The binder covers a long, mostly helical surface of its target, a DUF2730 family protein from Rhodocyclales. Nonpolar side chains line this surface, with charged ones along its edges, and a short loop joins its two helical stretches. The binder is a 65-residue minibinder with two helices, the first of which makes most of the contacts.

Target sequence: MDIRVWLQLINMVGTFALGVWLYLEKRSDKTNDRITDLAVKVDALDKDVSSLKTAAAGAPDHADLARVYESINNLAATLNQLVGETRVQSENLRLILNQVAQKGMK

Starting binder sequence: SERERIQREAARQARELLGYALEIARRYLREHPGDPDAEEILAQIEPLEEKIAEAIRLQARRLAQ

All structures and binding outcomes here are computer predictions, not measurements. Each candidate applies a few swaps to the parent, the best design up to that point. Swaps are always in the binder.

## Candidate 1: positions 9, 16 and 20

E9V, E16P and Y20K all lie in the first helix. E9 grazes target V42, E16 rests on target V49, and Y20 covers target V49, L52 and K53. The predicted effect is a looser hold on the target. No reliable binding pose emerges, so the cause is uncertain, but proline may disrupt the helix and lysine lacks tyrosine's flat packing surface.

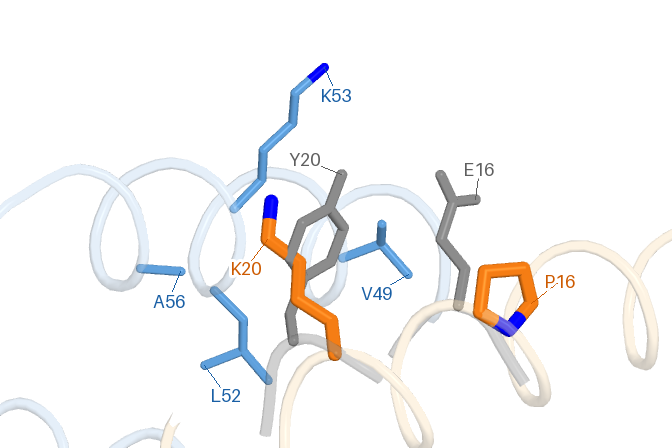
Y20K and E16P, overlaid on the parent's pose, with old side chains gray, new ones orange and target V49, L52, K53 and A56 blue. The close-ups each come from a single predicted structure, whose polar contacts are dashed; a bond that most other predictions lack is treated as absent in the text.

## Candidate 2: positions 3 and 6

R3F replaces an arginine touching target I35, and I6V shortens a side chain on target L38 and A39. Owing to these swaps, the modelled complex strengthens, and both are carried forward. The binder shifts, and F3 reaches target L82, E85, T86 and Q89 as well as I35, while V6 keeps the old contacts. The ring plausibly helps by bridging both target helices, although neither swap is tested alone.

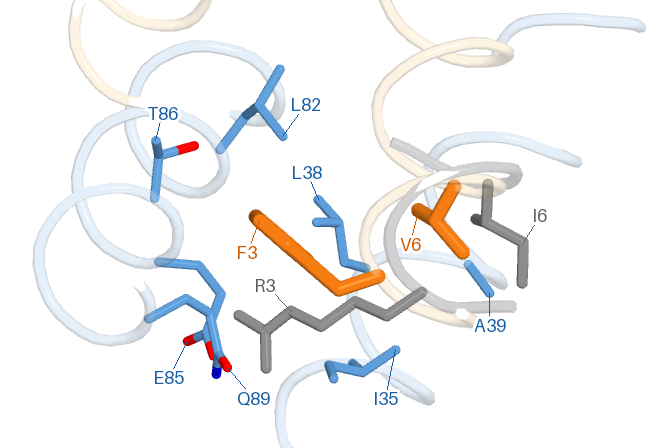
R3F and I6V among target I35, L38, A39, L82, E85, T86 and Q89, with the old binder overlaid on the new pose.

## Candidate 3: positions 3 and 41

F3Y adds a hydroxyl to that bridging ring, and I41L alters a second-helix residue lying on target L65 and V68. The prediction is a probable impairment. In a shifted pose, Y3 meets only target R34, I35 and L38, and L41 moves to target L7 and Y69. The hydroxyl may be awkward to bury, or leucine's different branching may fit less well.

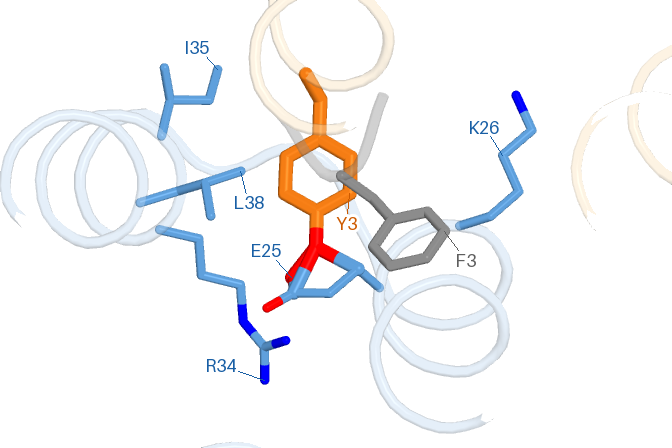
F3Y near target E25, K26, R34, I35 and L38, with the old binder overlaid on the new pose.

## Candidate 4: positions 9 and 16

E9A and E16D shorten glutamates resting on target V42 and V49, respectively. With both in place, the binder is predicted to match the parent, which is retained. A9 only brushes target V42 and D16 still reaches target V49, suggesting that neither glutamate's full length is essential.

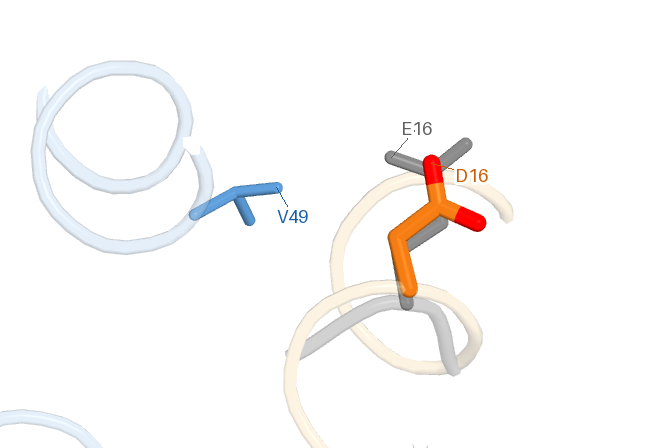
E16D beside target V49.

## Candidate 5: positions 3, 13 and 28

F3P removes the bridging ring, Q13S shortens a residue on target L45 and D46, and Y28I replaces a ring on target P60, D61 and L65. The computed hold is neither tighter nor looser, and the parent stays. P3 touches only target I35, but S13 hydrogen-bonds to target D46 and I28 keeps tyrosine's partners. A new hydrogen bond from binder D35 to target H62 may help offset the lost packing.

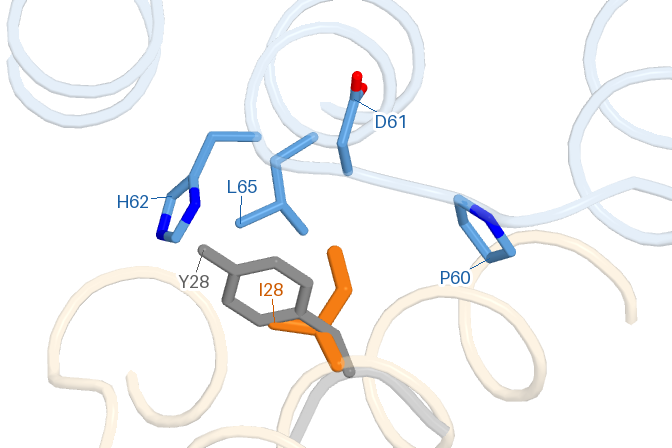
Y28I by target P60, D61, H62 and L65, with the old binder overlaid on the new pose.

## Candidate 6: positions 3 and 58

F3T replaces the same bridging ring, while L58Q alters a second-helix leucine on target T86 and R87. Owing to the pair, the complex is predicted to weaken greatly. The binder cannot be placed with confidence. Making both residues polar may strip too much nonpolar cover from the area around target T86.

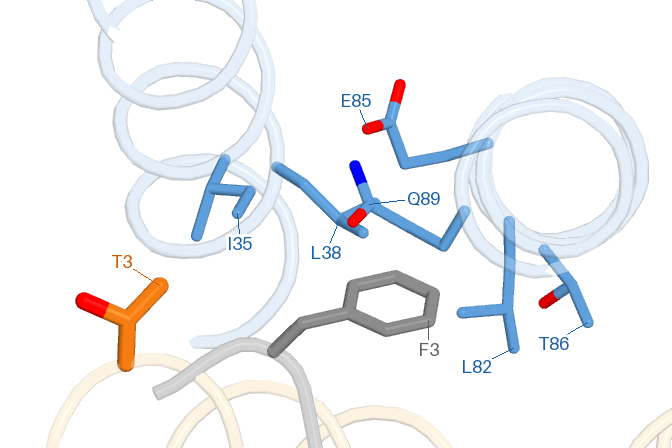
F3T, overlaid on the parent's pose, among target I35, L38, L82, E85, T86 and Q89.

## Candidate 7: positions 20 and 55

Y20E puts an acid in place of the ring over target V49, L52 and K53. A55H enlarges a residue that skims target L82, V83 and T86. A large impairment is predicted, with no dependable pose. Glutamate probably suits the nonpolar patch poorly, and histidine may lack room.

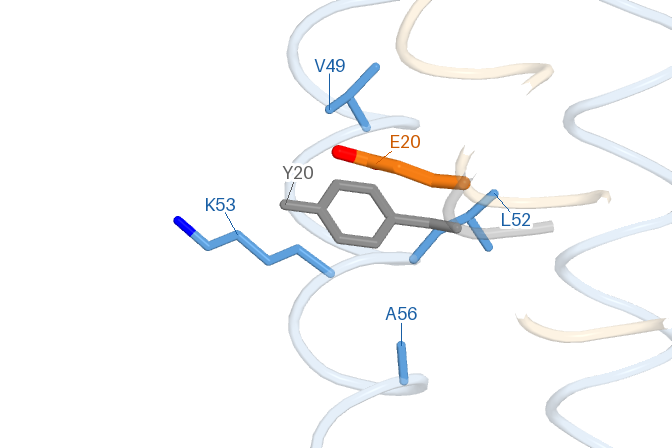
Y20E, overlaid on the parent's pose, by target V49, L52, K53 and A56.

## Candidate 8: positions 18 and 28

L18F enlarges a residue on target L75, and Y28W enlarges the ring on target P60, D61 and L65. With these in place, the binder is expected to fall far short of the parent. Its position is unresolved, so crowding by either ring is only a possible explanation.

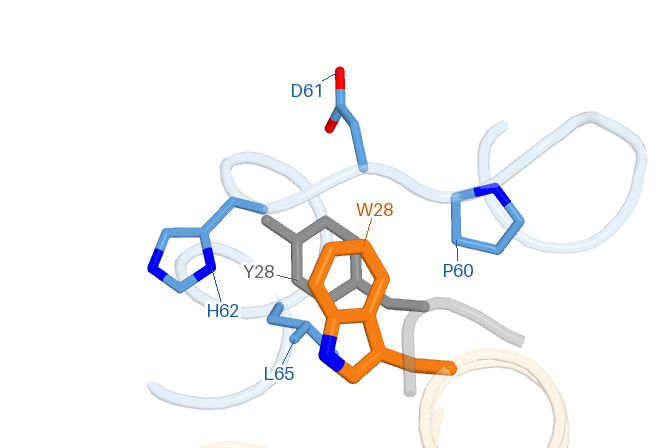
Y28W beside target P60, D61, H62 and L65.

## Candidate 9: positions 6 and 14

V6Y and A14W put large aromatics where valine meets target L38 and A39 and alanine meets target L75. The predicted hold is far looser. No trustworthy pose results, perhaps because the rings keep the first helix from lying close to the target.

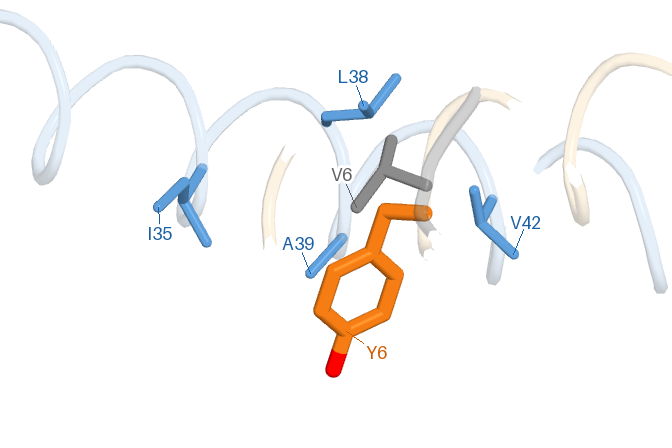
V6Y near target I35, L38, A39 and V42.

## Candidate 10: positions 14, 27 and 28

A14I enlarges the alanine on target L75. R27N shortens an arginine that hydrogen-bonds to the backbone of target A56 and G58, and Y28P removes the ring beside the target's loop. Owing to the three swaps, the computed complex weakens sharply and has no clear pose. Asparagine may be too short for those bonds, proline may distort the helix, and isoleucine may crowd the interface.

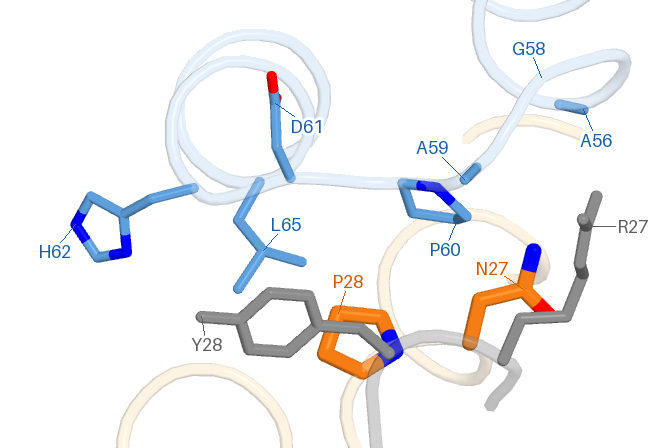
R27N and Y28P, overlaid on the parent's pose, by target A56, G58 through H62, and L65.

## Candidate 11: positions 2 and 22

E2R and L22E change two first-helix residues that have no consistent contact with the target. The prediction is a large improvement, and this candidate becomes the parent. R2 lies against target I35 and T36 and hydrogen-bonds to the latter, while E22 still has no steady partner. Arginine's reach probably extends the interface, though an indirect contribution from E22 cannot be excluded.

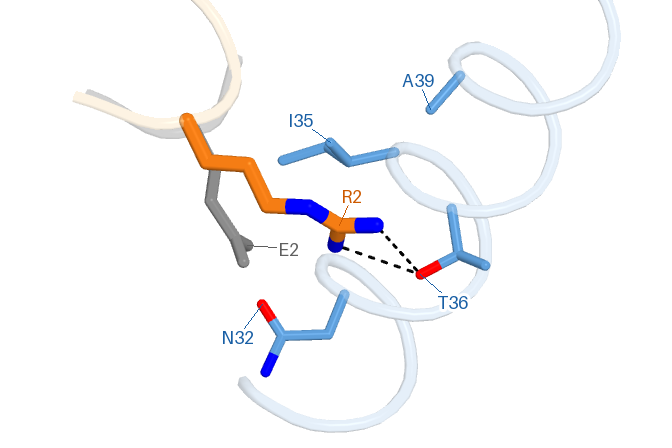
E2R beside target N32, I35, T36 and A39.

## Candidate 12: positions 13 and 24

Q13W replaces a glutamine that touches target L45 and hydrogen-bonds to target D46. I24L alters a residue nestled among target L52, A55, A56, P60 and V68. With both in place, the binder appears to equal the parent in predicted binding, and neither is kept. L24 retains all those partners, and W13 adds packing on target V49, which may balance its lost hydrogen bond.

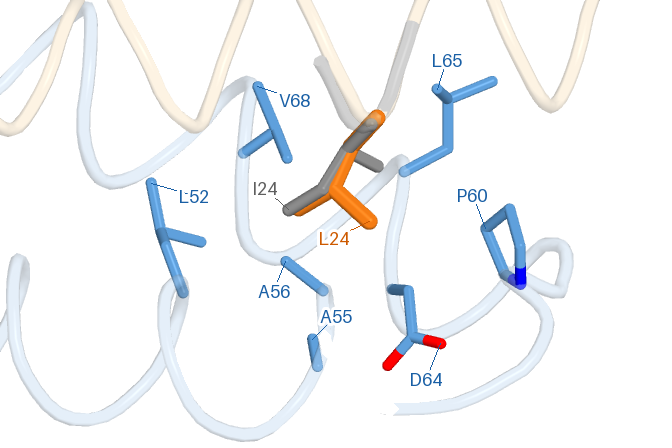
I24L among target L52, A55, A56, P60, D64, L65 and V68.

## Candidate 13: positions 9, 23 and 61

E9R reverses the charge of a residue on target V42. E23D shortens one that grazes target A56, and R61E changes one with no lasting contact. The predicted hold is tighter, and all three are carried forward. R9 keeps the old contact and forms salt bridges with target D43 and D46, while the other two gain nothing. Matching this acidic patch with a positive charge is the likeliest cause, though it is not isolated.

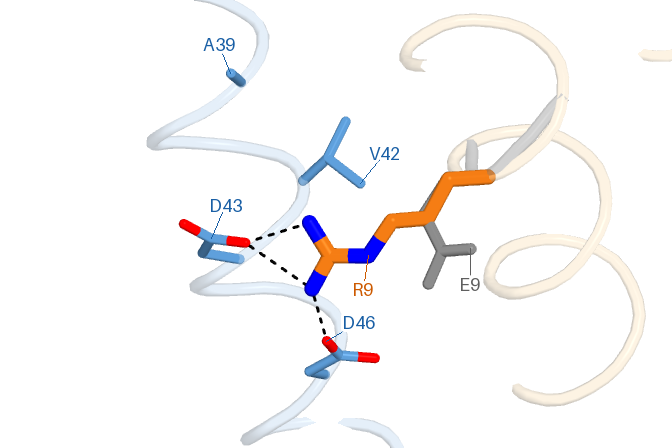
E9R near target A39, V42, D43 and D46.

## Candidate 14: positions 21 and 28

A21L enlarges an alanine on target I72, and Y28Q replaces the ring now covering target P60, D61, H62 and L65. Owing to these swaps, the modelled complex weakens greatly. L21 adds target L52 and V68, but Q28 merely brushes target P60, and binder A14 and A38 lose target L75 and L65, respectively. Leucine may wedge the chains apart while glutamine gives up the loop.

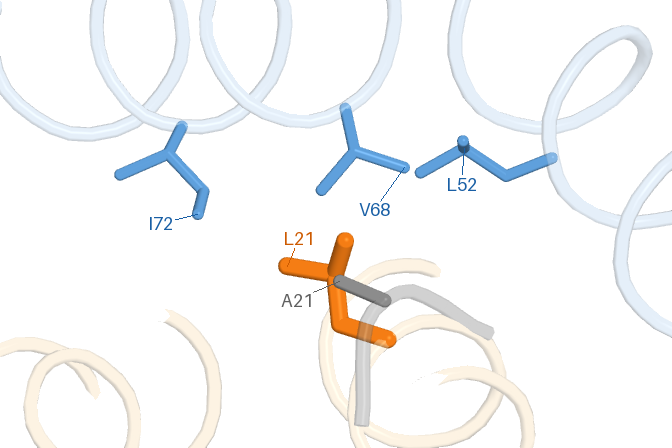
A21L among target L52, V68 and I72.

## Candidate 15: positions 10 and 11

A10G removes a methyl group resting on target V42, and A11V enlarges a residue with no regular partner. The prediction is a probable wash, so the parent stands. G10 and V11 make only glancing contact with target V42 and L82, respectively, which suggests that little is lost or gained.

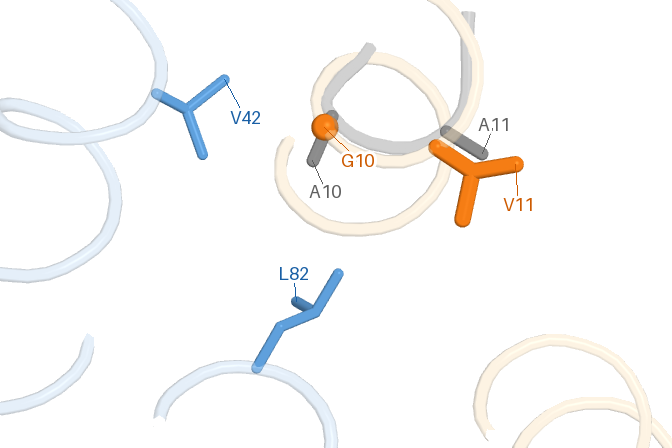
A10G and A11V near target V42 and L82.

## Candidate 16: positions 14, 20 and 28

A14V enlarges the alanine on target L75. Y20S removes the ring over target V49, L52 and K53, and Y28L the ring at the target's loop. With these in place, the binder is predicted to underperform the parent by a wide margin. V14 gains target L79, but S20 keeps only target L52, and L28 only target D61 and L65. Lost aromatic packing is a likely cause, possibly compounded by bulk at position 14.

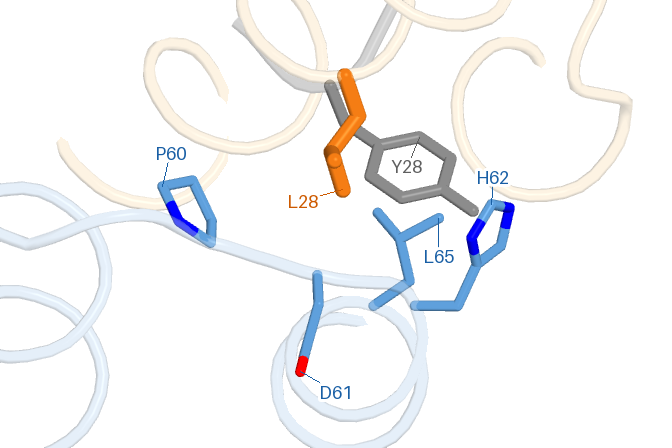
Y28L beside target P60, D61, H62 and L65.

## Candidate 17: positions 14 and 31

A14S adds a hydroxyl next to target L75, and E31R changes a residue without steady contact. The expected hold is about the same, and neither swap is kept. S14 still meets target L75, probably because serine is nearly as small as alanine, and R31 only skims target A59 and P60.

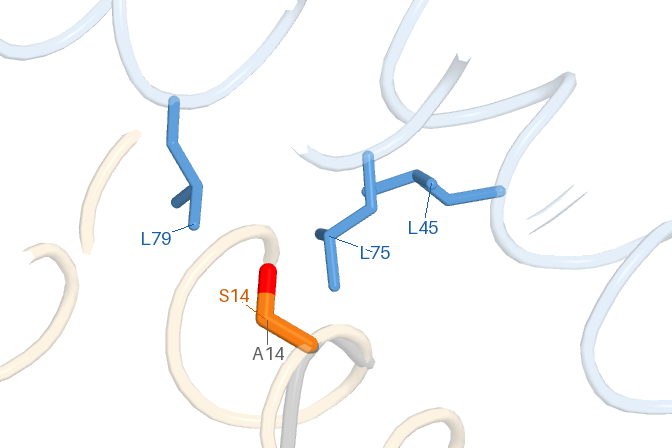
A14S among target L45, L75 and L79.

## Candidate 18: positions 58 and 62

In the second helix, L58A trims a leucine on target T86 and R87, and R62Y replaces an arginine on target Q89 and S90. After these swaps, the modelled complex stays about as strong as before, and the parent is retained. A58 loses target R87 while Y62 adds target L93, so the two effects may cancel.

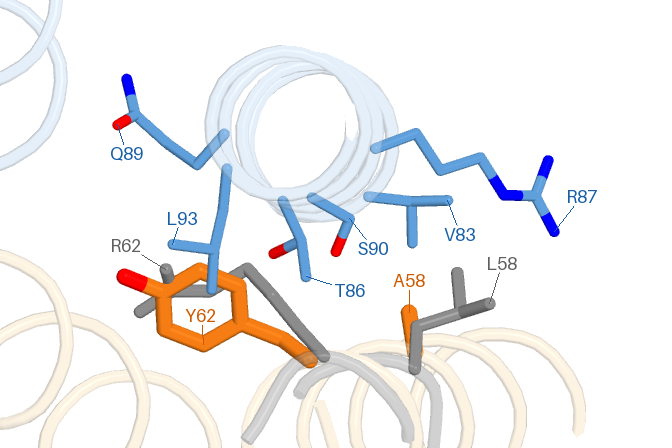
R62Y and L58A along target V83, T86, R87, Q89, S90 and L93.

## The resulting design and the target's preferences

The best design is candidate 13, which is predicted to bind far better than the starting binder. It carries E2R, R3F, I6V, E9R, L22E, E23D and R61E.

Final binder sequence: SRFERVQRRAARQARELLGYAEDIARRYLREHPGDPDAEEILAQIEPLEEKIAEAIRLQAERLAQ

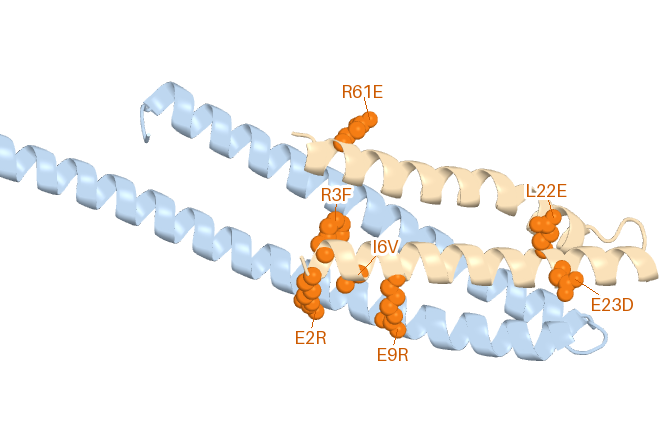
The final complex, with the target pale blue, the binder pale orange and side chains that differ from the start as orange spheres.

Because swaps always come in groups, preferences at single positions are inferences. Near the binder's N-terminus, the predictions favor arginine at position 2 to reach target T36, phenylalanine at 3 to span target I35 and L82, and a compact aliphatic residue at 6. They also favor arginine at 9, facing target D43 and D46.

Farther along, they favor small residues at binder positions 14 and 21, aliphatic ones at 17, 18 and 24, and tyrosine at 20 over target V49 and L52. Binder R27 and Y28 hold the target's loop, although isoleucine at 28 is tolerated in one combination. The second helix adds nonpolar packing through I41, I52 and L58, and a salt bridge from E54 to target R87. Positions 10, 13, 16 and 62 appear more forgiving.

The predictions argue against enlarging binder positions 14 or 21, replacing the ring at 20 with a charged or small polar side chain, making 3 and 58 polar together, or placing proline well inside the first helix. What they favor is a closely fitted nonpolar face, with long basic side chains reaching the polar groups along its edge.